A lone phenylalanine stands out from the arginine-rich tail of the target, an HPF/RaiA family ribosome-associated protein from Acidobacteriota. The starting design, a 91-residue minibinder, packs around that ring and pairs backbone to backbone with one of the target's strands. All structures are computed, and every effect on binding is a prediction rather than a measurement.

Target sequence: MDADIRILSTDLTEALQSYIERRLHFSLGRFGGRVGRVRVRITDVNGPRGGPDKSCHISAELLPSGMTLLQQAADANLYTAIGQATEGIGRSFSRALGRNRERKRKRETVRFSRQRQS

Starting binder sequence: ELDPDAPYQLLYDEDDDPDTYALVVADPDDPDAYLILGYLTLYDDGSISLIAEKYSPDELDDITFILEGGKLYLIFNGDTWVAPLPKRRRR

This is the structural model for those sequences.
Amino acid sequence: MDADIRILSTDLTEALQSYIERRLHFSLGRFGGRVGRVRVRITDVNGPRGGPDKSCHISAELLPSGMTLLQQAADANLYTAIGQATEGIGRSFSRALGRNRERKRKRETVRFSRQRQS
Amino acid sequence: ELDPDAPYQLLYDEDDDPDTYALVVADPDDPDAYLILGYLTLYDDGSISLIAEKYSPDELDDITFILEGGKLYLIFNGDTWVAPLPKRRRR
Repeated sequence: MDADIRILSTDLTEALQSYIERRLHFSLGRFGGRVGRVRVRITDVNGPRGGPDKSCHISAELLPSGMTLLQQAADANLYTAIGQATEGIGRSFSRALGRNRERKRKRETVRFSRQRQS
Repeated sequence: ELDPDAPYQLLYDEDDDPDTYALVVADPDDPDAYLILGYLTLYDDGSISLIAEKYSPDELDDITFILEGGKLYLIFNGDTWVAPLPKRRRR
């Protein structure tokens, strides 16, 4: 796989960086040249129990269309979050490659509301 | 570039995948229409995928989704947005 993989987070160990890269090669390698730029970001999120979760964010370009696939997964265990995100981005590629122009009528929406900060 | 004041919405997609929603914003040129940012899938393990058909990574780069307590949080540009998920799963 010749994808341009960059890990944007700065506080990761070399072992975690290598794990992320190996997982991405495993999950995306079968798509070959269809994989463009791949970016990985780890963020901290607050869980309802007061314990922090780790969130792994993977964005990847689908070539040649230029479509963007974004996969997010969170878990208290960072290796679990990374594993889920890397598997998920592979599934997203499969679905994107299989999805042609399938669009359905949508009647009902759920609105986002801005959460008060102060 | 995402508008921090946009009324982001999830369109429920009953015909395709029970956990897949279209993430949309109001069309500024037509208040009765939506611009589709992409298709969002919420997995049982709490992971979230988005397939963005019309927007680049740079336009969606700083979006974070959090699924917690039956609610979907959208975080970008320093703001937090929340939407309740549909109460019942389809078969």

Each candidate mutates the template, the best binder so far, which changes only when a candidate outperforms it. Mutated positions always belong to the binder.

Q9D/S47Q/I48Q alters residues that pack on target R111 (Q9), pack on target A73 (S47) and form backbone hydrogen bonds with target Q71 and Q72 (I48). The set is predicted to reduce affinity. No reliable pose emerges, so the cause is unresolved.

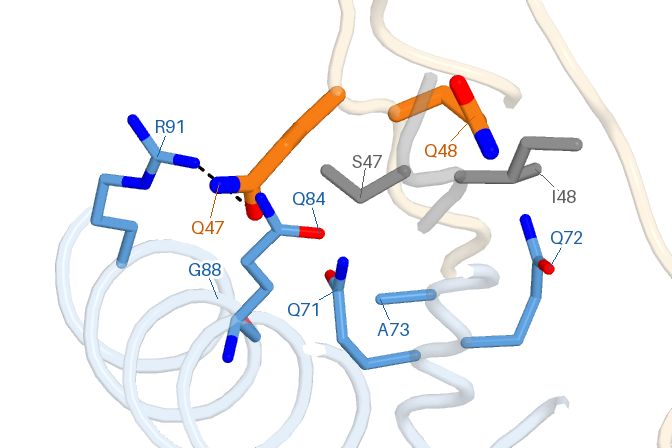
S47Q and I48Q near target Q71, Q72 and A73, with old side chains gray, new ones orange and target residues blue. In every panel, a dashed line is a polar contact in that particular model; the text goes by what most predictions agree on, which may be fewer bonds.

F65Y/D79E changes a ring that packs on target Q72 and an aspartate that pairs with target R114. The complex is predicted to be less stable. Although both mutations are conservative, the binder cannot be placed with confidence.

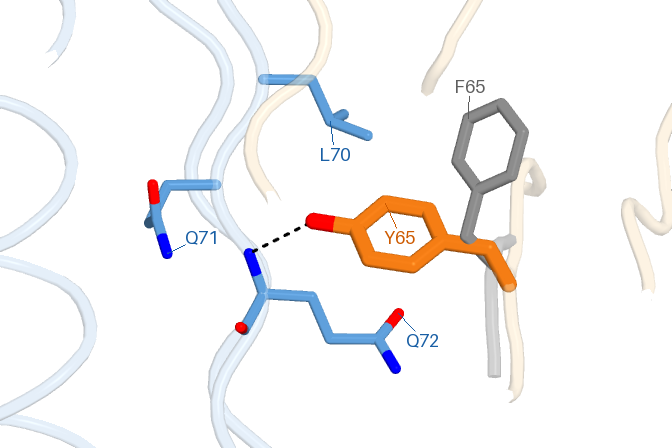
F65Y beside target L70, Q71 and Q72.

Q9E/A83L replaces residues resting on target R111 and F112, respectively. The computed verdict is improved binding, and this becomes the template. Neither new side chain holds a steady contact, but the pose shifts and binder I63 gains packing on target L70. Any benefit is probably indirect.

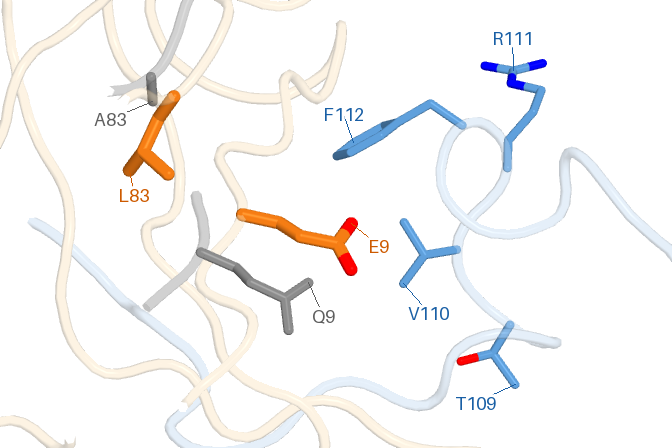
Q9E and A83L near target R111 and F112.

L11I/K54Y changes a leucine that grazes target S113 and a lysine close to the like-charged target R103. Here the pair lowers predicted binding. Neither replacement engages the target consistently, and binder I63 loses target L70, which may outweigh any relief from repulsion.

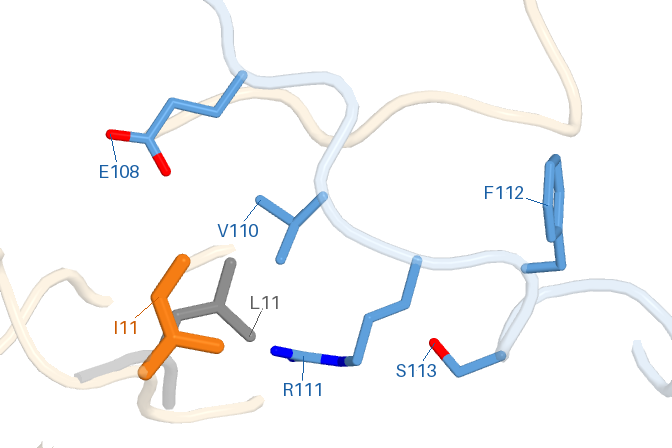
L11I near target F112 and S113.

S47P/E53Q alters residues packed on target A73 and M67, at opposite ends of the binder's pairing strand. This candidate is expected to bind far more loosely than the template. Its pose is uncertain; proline, which lacks a backbone NH, may disrupt the strand.

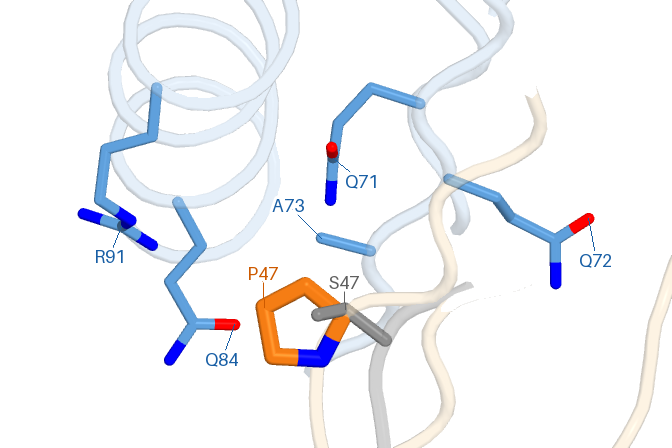
S47P near target Q71, Q72 and A73.

D58Q/F65Y changes an aspartate that bridges target R37 and R39 and the ring that now lies on target L70. Under these mutations, modelled binding is much worse. No dependable pose remains. Neutralizing D58 plausibly costs its salt bridges, though F65Y has also appeared in an unsuccessful pair.

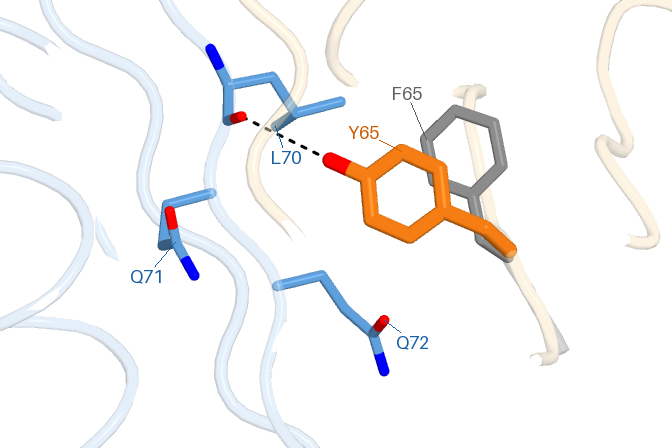
F65Y with target L70, Q71 and Q72.

D27E/A52Q lengthens an aspartate paired with target K104 and an alanine whose backbone bonds to target T68. The prediction marks it as strongly affinity-reducing. With no trustworthy pose, crowding at the strand pairing is only a possible explanation.

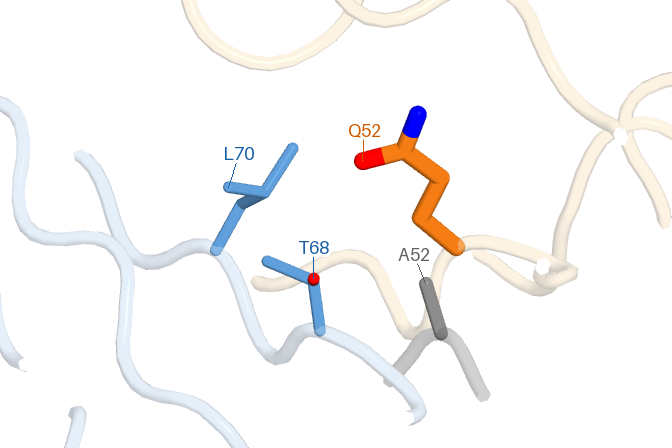
A52Q beside target T68 and L70.

In L35E/Y39D/P57I, L35 originally brushes target R103, Y39 contacts target R101 and E102, and P57 lies on target R37, S59 to E61 and T68. The complex is computed to be more stable, and all three mutations enter the template. In a shifted pose, I57 covers much the same patch, adds target R39 and hydrogen-bonds through its backbone to target T68. The new acids have no steady partners, and binder D16 loses target R99. Better packing and charge complementarity are both plausible, but neither is isolated.

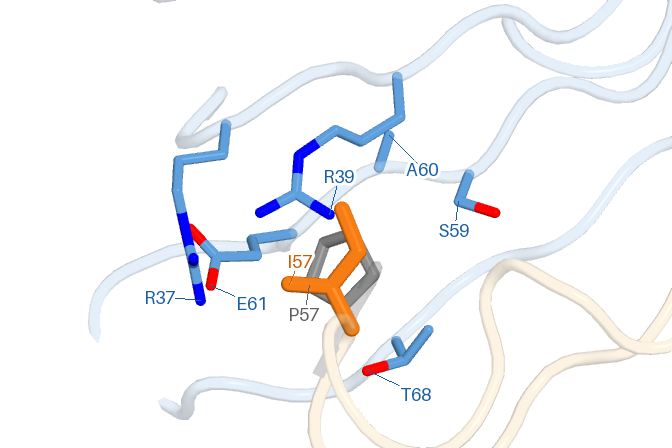
P57I against target R37, R39, S59, A60, E61 and T68.

Y12F/D45Y/E53Q changes a tyrosine with no regular contact, an aspartate skimming target Q84, and a glutamate that packs on target M67 and pairs with target R101. The predicted verdict is reduced binding. The pose moves and Y45 reaches target Q84 and R91, but Q53 loses the salt bridge and most of its packing, perhaps the greater cost.

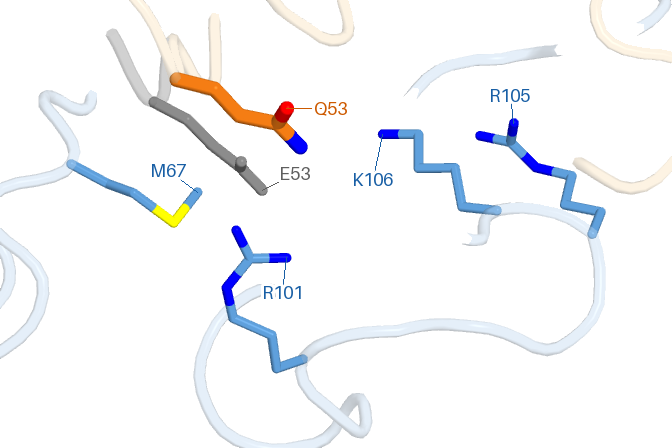
E53Q near target M67 and R101.

L50M/D58W replaces a leucine backbone-paired with target L70 and an aspartate salt-bridged to target R37. Here modelled binding falls sharply. M50 keeps the pairing and packs on target L70, while W58 lies against target R37 and R39. As with D58Q, the result suggests that these arginines prefer an acidic partner.

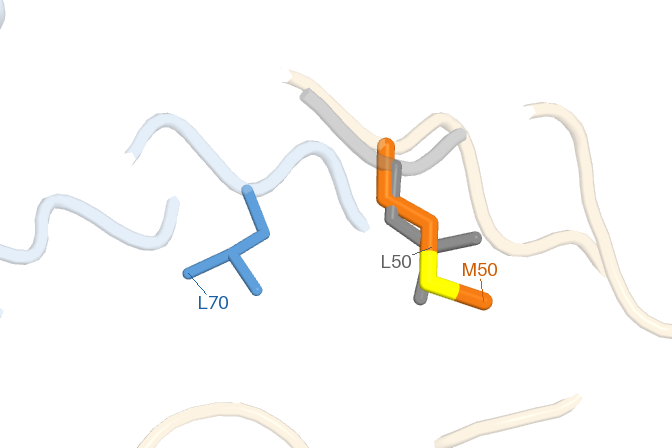
L50M against target L70.

E14K/I36E/S47N alters a glutamate without a stable partner, an isoleucine grazing target R111 and the serine on target A73. Binding is expected to be on par with the template. The pose shifts, but N47 retains the packing, while K14 and E36 only brush target E108 and R103, probably too lightly to matter.

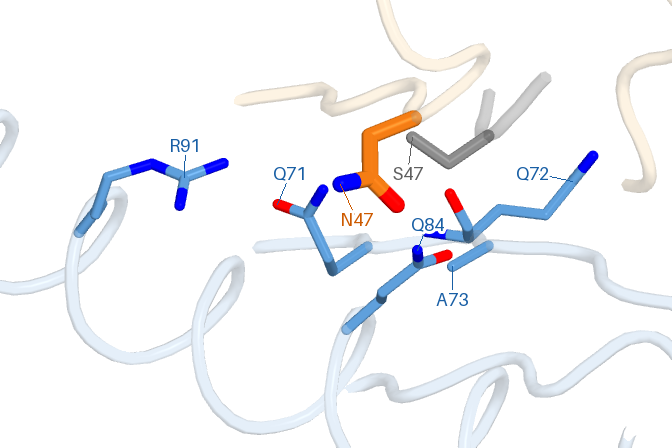
S47N near target Q71, Q72 and A73.

S47A/I63V trims the side chains resting on target A73 and L70. Under this pair, predicted binding is essentially unaffected. A47 skims target Q71 to A73, and V63 trades its packing for a backbone hydrogen bond to target R41, which may compensate.

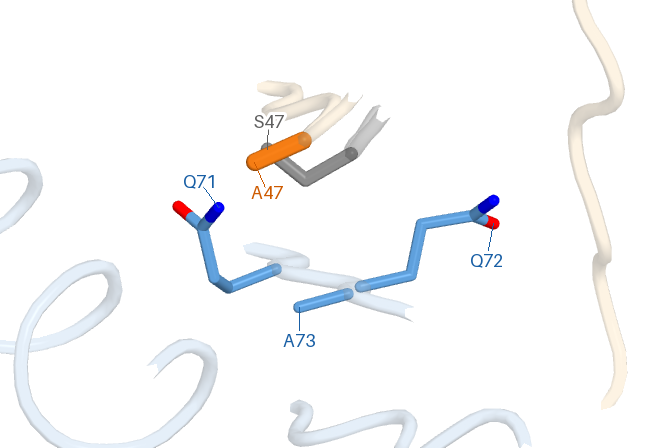
S47A beside target Q71, Q72 and A73.

Y12M/A52E changes the disengaged tyrosine and the alanine paired with target T68. It is computed to be affinity-reducing. The pose shifts, M12 finds no partner, and E52 keeps the pairing while adding a hydrogen bond to target T68. These contacts do not explain the decline.

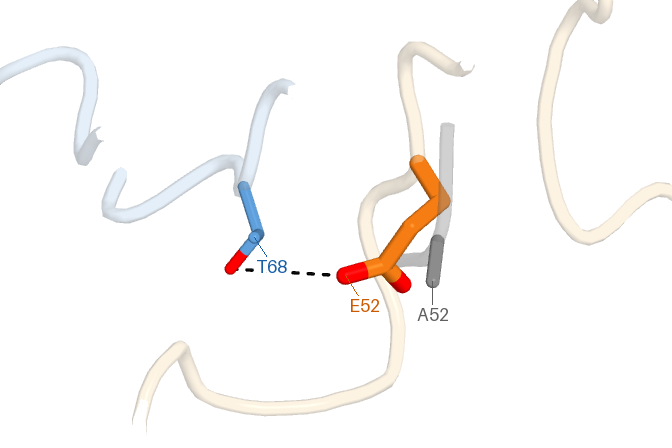
A52E beside target T68.

In D17P/L50F/T64D, D17 originally pairs with target R95, L50 bonds to the backbone of target L70, and T64 grazes target H57 and Q72. The modelled complex is about equally stable. In an altered pose, F50 preserves the pairing and D64 engages target R41 and H57. However, P17 gives up its salt bridge and binder D58 loses target R37, so gains and losses may cancel.

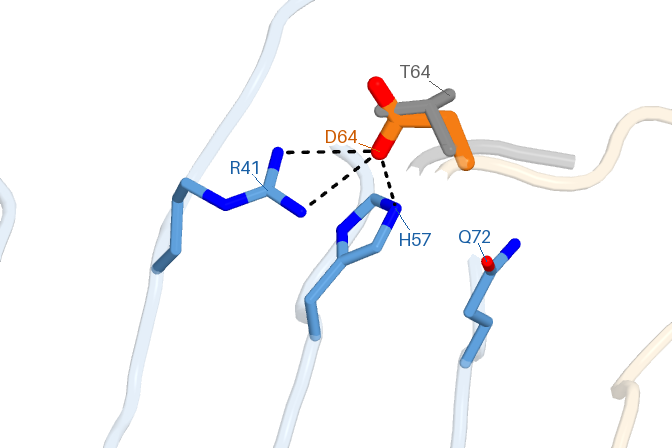
T64D near target R41, H57 and Q72.

D39E/S56G/F65V changes an aspartate lacking a steady contact, a serine brushing target T68 and the ring packed on target L70 and Q72. The computed verdict is weaker binding. The binder repositions, E39 bridges target R95 and R103, and the backbones of G56 and V65 bond to target T68 and H57, respectively. Losing the ring's packing may outweigh these additions.

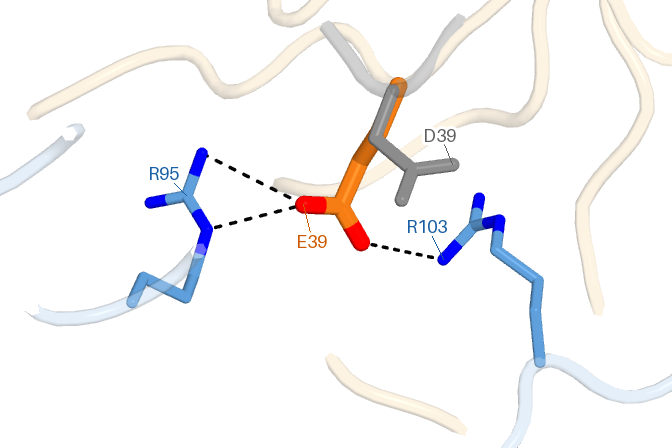
D39E with target R95 and R103, the old binder overlaid on the new pose.

L50F/E53Y replaces the leucine paired with target L70 and the glutamate contacting target M67 and R101. Here predicted binding rises, and the candidate becomes the template. F50 keeps the backbone pairing, and Y53 packs on target M67 and R103, where its ring offers a broad face to their long side chains. Binder D16, T20 and S49 gain polar contacts with target R99, R95 and Q71, while binder I57 and D58 lose bonds to target T68 and R37. L50F previously appeared in a neutral set, which points toward Y53 without isolating it.

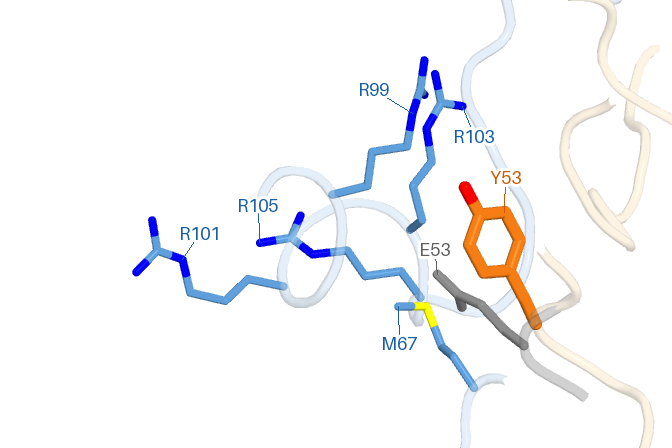
E53Y near target M67, R101 and R103.

P18D/I63M changes a proline with no lasting contact and the isoleucine on target L70. Affinity is likely on par with the template in the prediction. D18 stays unengaged, and M63, like V63, exchanges packing for a backbone bond to target R41. Small gains and losses elsewhere appear to balance.

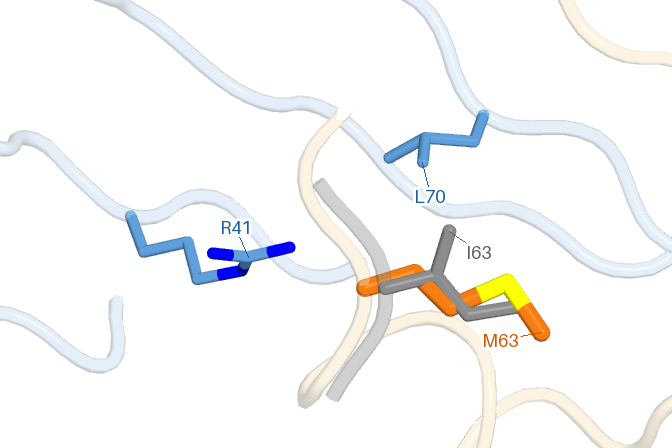
I63M near target R41 and L70.

The best design overall carries Q9E/L35E/Y39D/L50F/E53Y/P57I/A83L. It is predicted to bind far better than the starting design, with a confidently modelled interface.

Final binder sequence: ELDPDAPYELLYDEDDDPDTYALVVADPDDPDAYEILGDLTLYDDGSISFIAYKYSIDELDDITFILEGGKLYLIFNGDTWVLPLPKRRRR

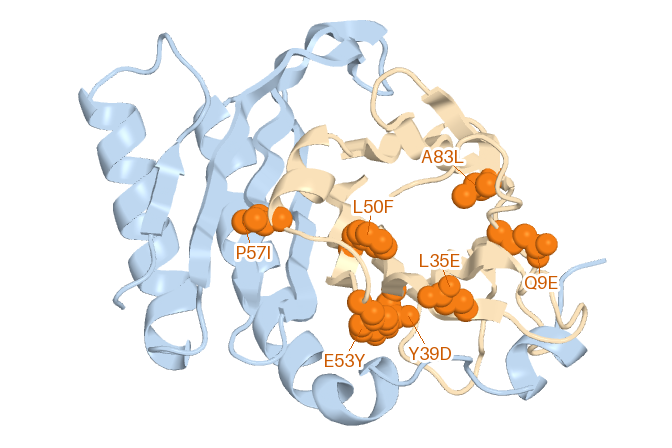
The final complex, with the target pale blue, the binder pale orange and side chains differing from the start as orange spheres.

The predictions favor a binder whose residues 48, 50 and 52 pair through the backbone with target Q72, L70 and T68. Nonpolar side chains flank this pairing: binder I51 on target R95 and A96, Y53 on target M67 and R103, I57 on the patch around target A60, and L60 and F65 on target L70. Target F112 is covered by binder L11, Y34 and I36, different partners from those at the start. Acids meet the target's arginines, with binder D58 and D61 at R39, D17 at R95, D16 and D39 at R99 and R103, and D15 at R111.

Binder position 47 tolerates serine, alanine or asparagine, and position 63 isoleucine, valine or methionine. The predictions disfavor sets that remove the charge at 58, enlarge A52, replace F65, put glutamine at 53, or put proline or glutamine at 47, although none of these mutations is tested alone. Added salt bridges or hydrogen bonds do not by themselves ensure better predicted binding.